# Nanobody design against a FeoA-like protein

The target was the ferrous iron transporter FeoA-like domain-containing protein from Eubacteriales.

Target sequence: MNLLNGVIGNEYIVLNINVDENIGRRLQALGLTNGTRVKILNNKKSGSIIFKVRGTRLAIGKKIAEGILVSEEE

Starting nanobody, numbered sequentially: QVQLVESGGSLVQPGGSLRLSCAASGRTSSIAVMGWFRQAPGKEREFVAAIIWSDGSTNYADSAKGRFTLSRDNTKNTVYLQMNSLKPDDTAVYYCAAIISSFEIYALEEADYWGQGTQVTVSS

Co-folded model of the target and the binder:
């Protein structure tokens, strides 16, 4: 599944990040890498997904979230 | 190139309410996120709430959930923080903050521009 379909309050593990190279580098610099645990904070009808990773709140757009593959468990 | 001006800070009794305002000026078309932080004496500045400008999505710190509401007025480039059920622990300088557009990726605890702050004091 991808991060765009994440449920508010649930935690996921990042499996793979399939996004533009520049976007991928920015995400990695902010602590989002394969194997990282994320918690969904907001994912309503808006285009932005808000989640917590390594204690930091990140907001990303829909296309970026579609490229982030996750699993429900380690 | 962006200026943020807070207002509305005041002395209020426990259980009371306040509405803070933050008006943005300058190159406001580049603002992607606006939000509020606070700093109590002797403590680190902490995230309170943020709103994503393009879609109205919000997120609140646990200490603010259920008591504070962040809203916006797009026509005035202004955000409001409605604070209800105030407690002495809410006493702090409240700072408005803005994040400039960058790849649709925003770290909500890191801001590009800050206001000078408005004092909120909750005391009997």
């Amino acid at each position: 599944m991808n991060l765009l379909n994440g449920v508010i309050g649930n935690e996921y593990i990042v499996l793979n990040i399939n996004v533009d190279e520049n976007i991928g580098r920015r995400l990695q610099a902010l602590g989002l890498t394969n194997g990282t645990r994320v918690k969904i904070l907001n994912n309503k009808k808006s285009g932005s997904i808000i989640f917590k990773v390594r204690g930091t709140r990140l907001a990303i757009g829909k296309k970026i979230a579609e490229g982030i593959l996750v699993s429900e468990e380690e | 190139q962006v200026q943020l001006v807070e207002s509305g800070g005041s002395l209020v009794q426990p259980g009371g309410s306040l509405r803070l305002s933050c008006a943005a000026s300058g190159r406001t078309s580049s603002i992607a996120v606006m939000g509020w932080f606070r700093q109590a004496p002797g403590k680190e500045r902490e995230f309170v709430a943020a709103i994503i400008w393009s879609d109205g999505s919000t997120n609140y710190a646990d200490s603010a959930k259920g008591r504070f509401t962040l809203s916006r007025d797009n026509t005035k480039n202004t955000v409001y923080l409605q604070m209800n059920s105030l407690k002495p622990d809410d006493t702090a300088v409240y700072y408005c903050a803005a994040i400039i557009s960058s790849f649709e990726i925003y770290a909500l605890e890191e801001a590009d521009y800050w206001g000078q702050g408005t004092q909120v004091t909750v005391s009997s």

All structures, and all verdicts on binding, came from computation rather than measurement.

## CDR2 and the CDR3 residue Ile105

In the first trial, the D55N/N59R variant was predicted to bind far less tightly than the starting design. The binder's Asp55 had hydrogen-bonded to target Ser48, while Asn59 lay against target Leu41 and Ile50 and hydrogen-bonded to Arg57. No reliable complex emerged, but a new arginine beside the target's Arg57 may have been repelled.

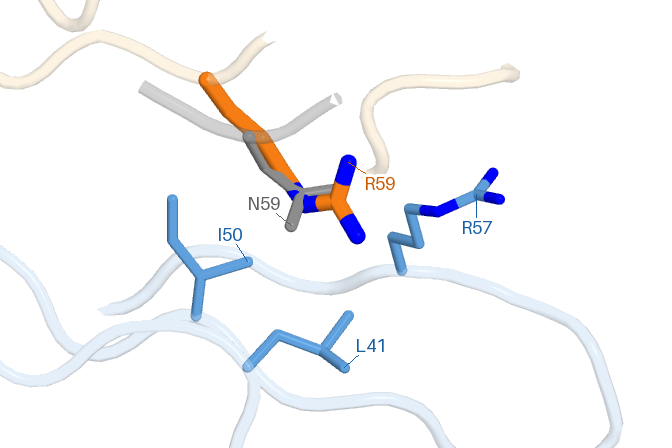
N59R beside target Leu41, Ile50 and Arg57, with the old side chain gray, the new one orange and the target blue. In every panel, a dashed line is a polar contact in that particular model; some don't hold up in repeat predictions, and the text doesn't count them.

The I52T/I105V form had a much weaker modelled grip than the current lead, still the starting design. Ile52 had rested on target Ser48 and Ile50, and Ile105 on Ile23, Arg26, Leu27, Ile60 and Ile64. Both replacements offered less nonpolar surface, which may explain why no convincing pose remained.

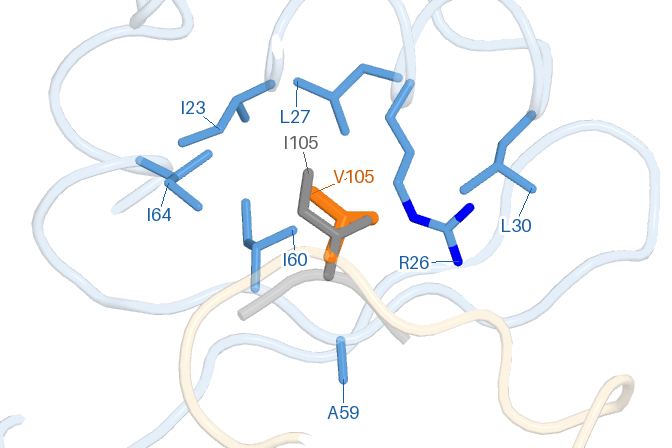
I105V among target Ile23, Arg26, Leu27, Ile60 and Ile64.

I105G with E109Q came out strongly negative for predicted binding. Glycine removed the side chain from that largely hydrophobic patch, and glutamine removed the charge behind Glu109's salt bridge to target Arg57. The pose was uncertain, and the two effects could not be separated.

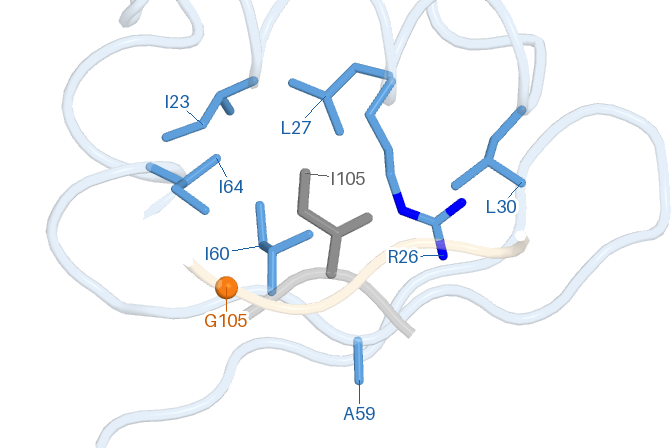
I105G, laid onto the earlier pose, near target Ile23, Leu27 and Ile60.

With I52D and T58I, predicted binding deteriorated sharply, leaving no dependable pose. Thr58 had bonded to target Asn42 through its backbone, which isoleucine could in principle still do. A carboxylate against the target's nonpolar Ile50 was the likelier problem.

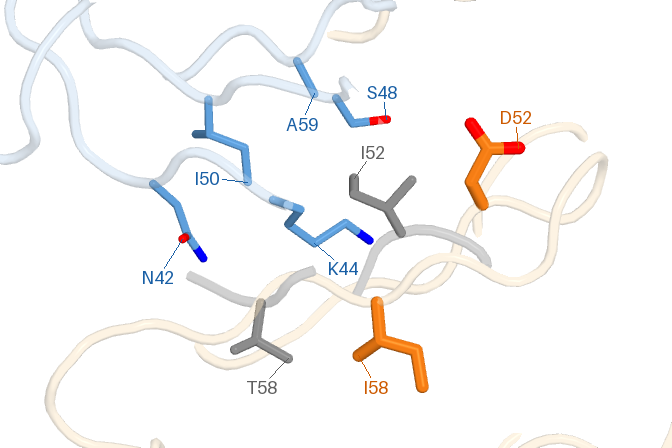
I52D and T58I near target Asn42, Ser48 and Ile50.

I52D with I99H was likely a major setback, again without a credible complex. Ile99 had made no steady target contact, though replacing it could have disturbed the loop. The repeated loss with Asp52 suggested that this position needed hydrophobic packing.

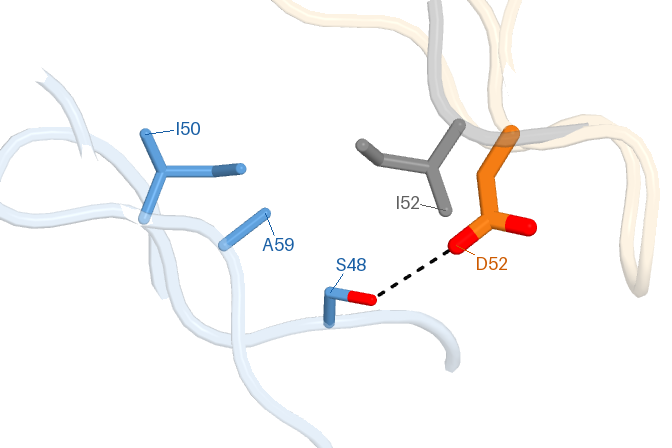
I52D beside target Ser48, Ile50 and Ala59.

## The strands around the target's Ile50

The Y106F/L108E variant was predicted to bind far more weakly than the current lead. Tyr106 and Leu108 had paired backbone to backbone with target Ala59 and Arg57, respectively, and packed against them. The pose became unreliable. Phenylalanine dropped only a hydroxyl, whereas glutamate put charge at a packing position, making it the more obvious suspect.

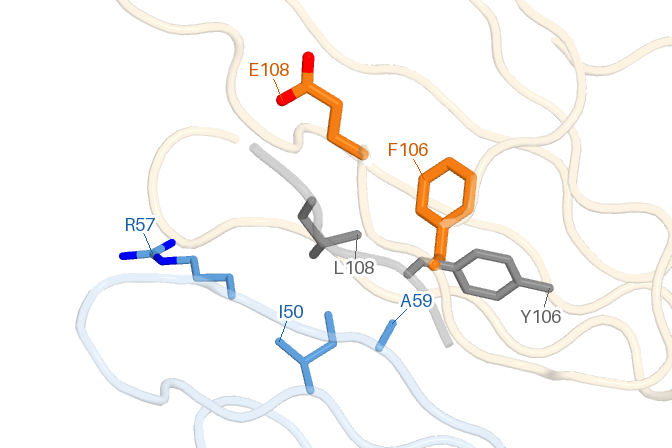
Y106F and L108E near target Ile50, Arg57 and Ala59.

The N59R/Y106F form also gripped much less tightly in the predictions, with no trustworthy pose. Arginine again replaced the small residue beside target Leu41, Ile50 and Arg57. Since both changes had appeared in earlier losing pairs, neither could be cleared.

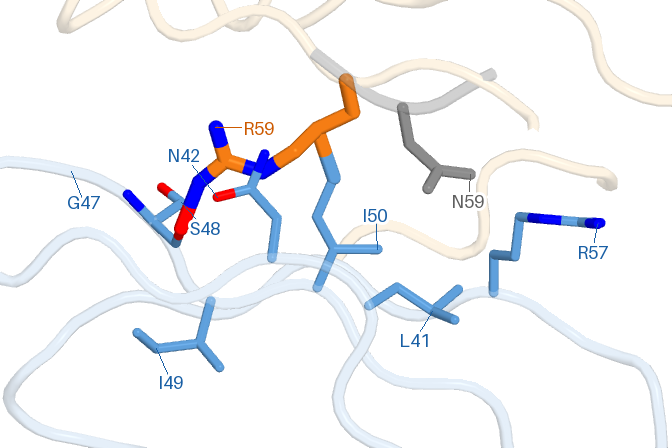
N59R among target residues including Leu41, Ile50 and Arg57.

T58A with N59Y was negative for computed binding. Ala58 lost the bond to target Asn42, and Tyr59 kept Leu41 but lost Ile50 and Arg57. The binder's Ser57 gained contact with target Lys44, while Asp55 lost a bond to Ser48. The bulky ring may have displaced CDR2.

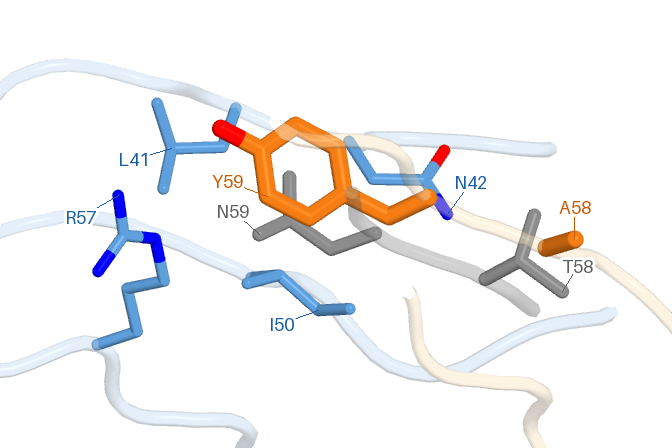
N59Y and T58A near target Leu41, Asn42, Ile50 and Arg57.

With N59V and E104P, predicted binding improved, and this variant became the current lead. Val59 gave up the hydrogen bond to target Arg57 but kept Leu41 and Ile50, suitable neighbors for a small nonpolar side chain. Pro104 traded a backbone bond with target Gly61 for packing on Ile23 and Ile64, while Ile105 left Ile64. Phe103 gained packing on target Arg26, and Glu110 formed a salt bridge to it. Better hydrophobic matching plausibly helped, though neither change was tested alone.

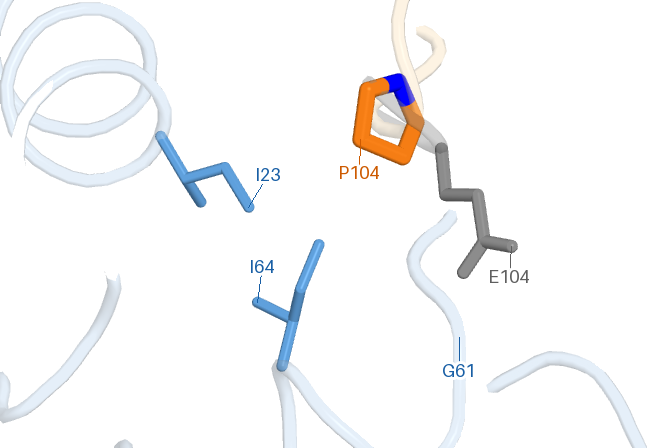
E104P beside target Ile23, Gly61 and Ile64.

## CDR3 between the target's helix and Arg57

F103E with E109P was likely a severe setback, and no pose could be trusted. Phe103 had covered target Ile23 and Arg26, a role poorly suited to glutamate. Proline, which lacks a backbone NH, may also have distorted the loop beside target Arg57.

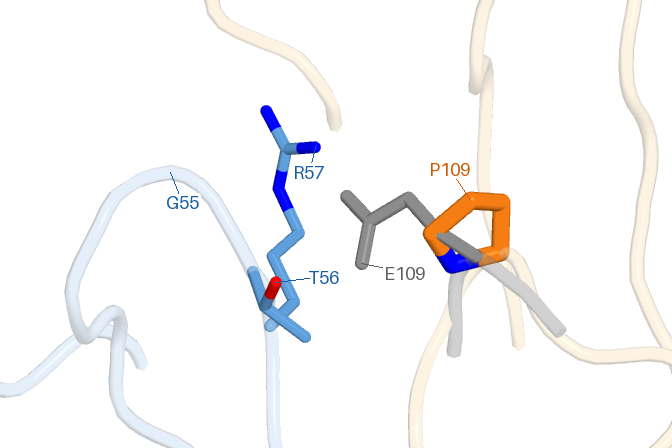
E109P near target Gly55, Thr56 and Arg57.

The T58N/E109G variant was predicted to bind about as tightly as the current lead, which was retained. Asn58 preserved the backbone bond to target Asn42. Gly109 only grazed Arg57, while Leu108 gained packing on target Ala59. The salt bridge therefore appeared dispensable, at least in this pairing.

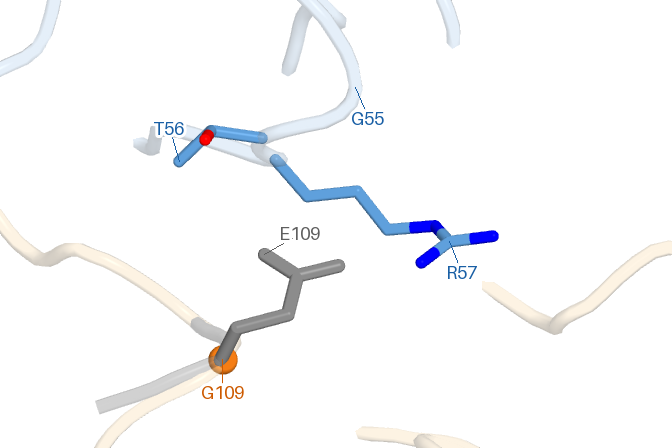
E109G near target Gly55, Thr56 and Arg57.

The D55N/I105L form had a weaker modelled grip. Asn55 kept a bond to target Ser48 and touched Gly47, but lost Lys44 and the Ser48 backbone, which the binder's Ser57 picked up. Leu105 held target Arg26 and Leu27 but not Ile23 or Ile60. Ile52 lost its packing, and Pro104 left Ile23. Even these conservative changes seemed to loosen both loops.

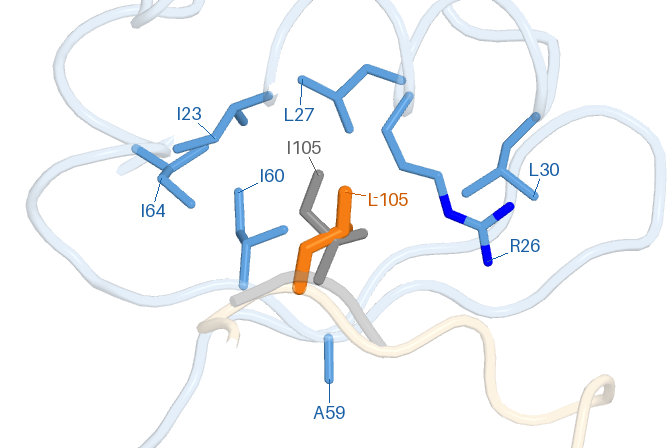
I105L among target Ile23, Arg26, Leu27 and Ile60.

S101A with E109D was positive for computed binding, and both changes were carried forward in the current lead. Position 101 made no steady target contact before or after. Asp109 kept the salt bridge and hydrogen bond to target Arg57 with less packing. Leu108 gained target Ala59, while Glu110 lost its bridge to Arg26. A shorter side chain may have let the loop settle, but the contacts did not clearly explain the gain.

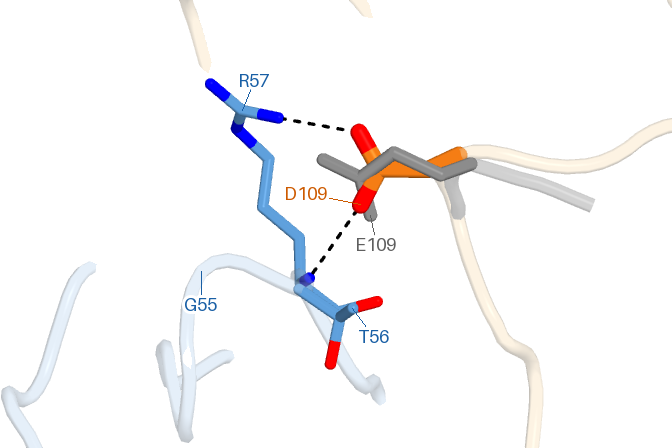
E109D near target Gly55, Thr56 and Arg57.

With L108S and D109S, predicted binding deteriorated greatly, and the pose was unresolved. The serines removed Leu108's nonpolar bulk against target Arg57 and Ala59, and Asp109's charge. Because glycine had been tolerated at 109, losing the leucine probably mattered more.

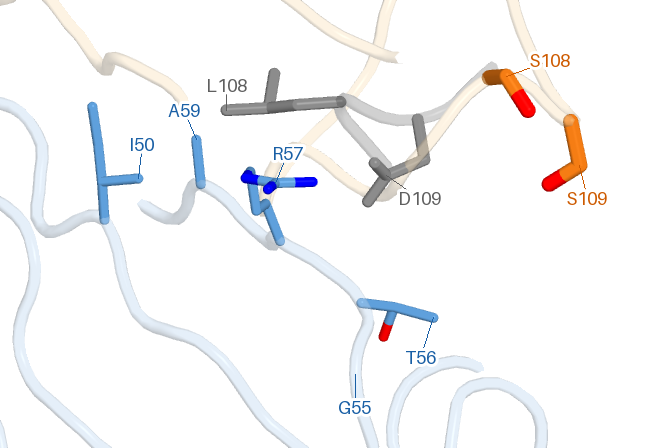
L108S and D109S, laid onto the earlier pose, near target Ile50, Arg57 and Ala59.

## The helical face and neighboring strands

V33Y with F103R was likely a large step backward. Neither residue at 33 touched the target steadily. Arg103 lost phenylalanine's contacts with target Asn22, Ile23 and Arg26, perhaps repelled by that arginine. In CDR2, Ile52 and Asp55 also lost contacts with target Ser48, and Asp55 with Lys44.

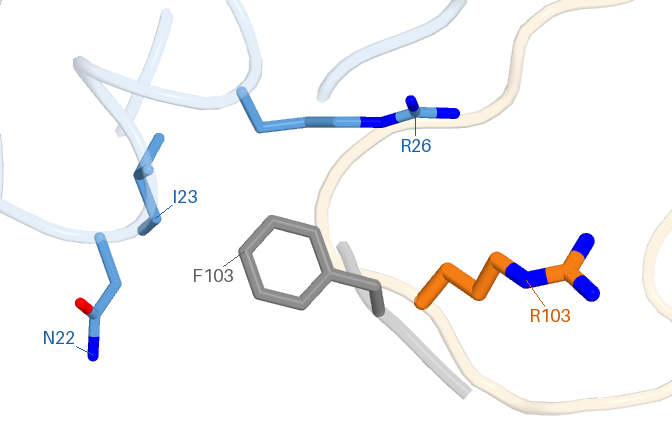
F103R near target Asn22, Ile23 and Arg26.

The P104E/A107T variant was predicted to bind less tightly than the current lead. Glu104 only brushed the target where proline had packed on Ile23 and Ile64, and Phe103 lost Ile23 and Arg26. Asp55 also lost packing on Lys44. New contacts from Thr107 to target Leu58 and Asp109 to Arg57 did not compensate. Proline's rigidity may have held its aromatic neighbor in place.

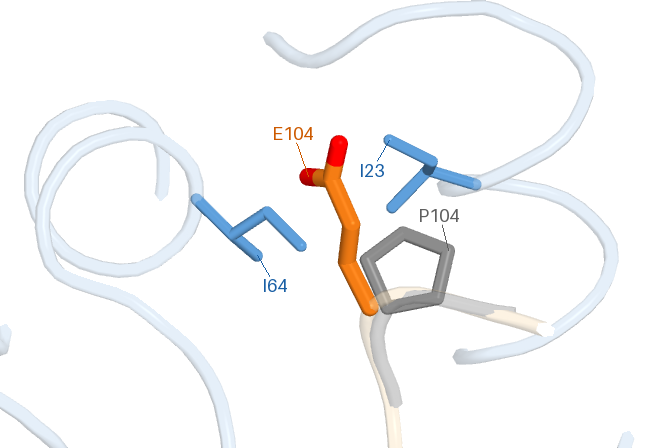
P104E beside target Ile23 and Ile64.

The F103W/L108I form had a far weaker predicted grip. Ile108 retained leucine's contacts with target Arg57 and Ala59, while Trp103 kept Arg26 but lost Asn22 and Ile23. The larger ring may have fitted poorly, although these modest differences did not fully explain so large a drop.

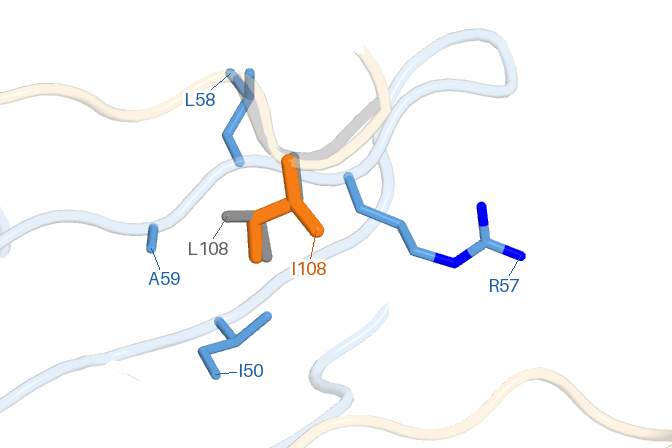
L108I beside target Ile50, Arg57, Leu58 and Ala59.

V59W with D109Y was strongly negative for computed binding and gave no reliable complex. Large rings replaced compact residues against target Leu41 and Ile50 and beside Arg57. Crowding at either site was plausible.

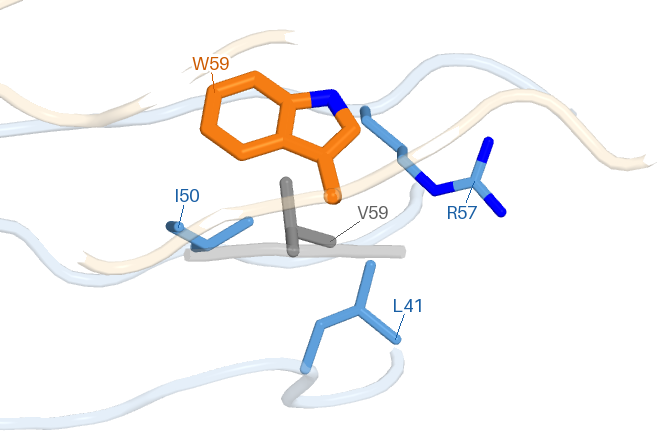
V59W near target Leu41, Ile50 and Arg57.

## What the target wants from a binder

The best design carried N59V, S101A, E104P and E109D. It was predicted to bind far better than the start, with a confidently modelled interface.

Final sequence: QVQLVESGGSLVQPGGSLRLSCAASGRTSSIAVMGWFRQAPGKEREFVAAIIWSDGSTVYADSAKGRFTLSRDNTKNTVYLQMNSLKPDDTAVYYCAAIIASFPIYALDEADYWGQGTQVTVSS

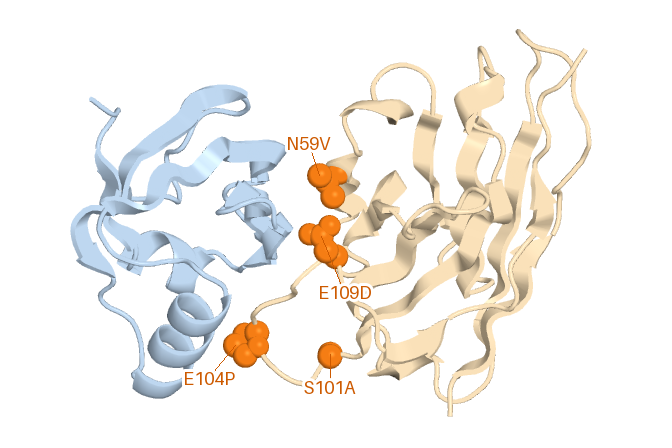
The final complex, with the target pale blue, the binder pale orange and the changed side chains as orange spheres.

Because changes came in pairs, individual preferences remain inferences. On the target's helical face, around Ile23, Arg26, Leu27 and Ile64, the predictions favored closely fitted nonpolar side chains: the binder's Phe103, Pro104 and Ile105. Along the target's Arg57 to Ala59 strand, they favored backbone pairing and packing by Tyr106 and Leu108, with framework Phe47 against Arg57. A short acidic residue suited binder position 109, although its charge seemed optional.

In CDR2, the predictions favored compact hydrophobic residues, Ile52 and Val59, over the target's Ile50, with Asp55 bonding to Lys44 and Ser48 and the backbone of position 58 to Asn42. They argued against charges at the packing positions, arginines beside the target's own, bulky rings at binder position 59, and shrinking or reshaping Ile105 and Leu108.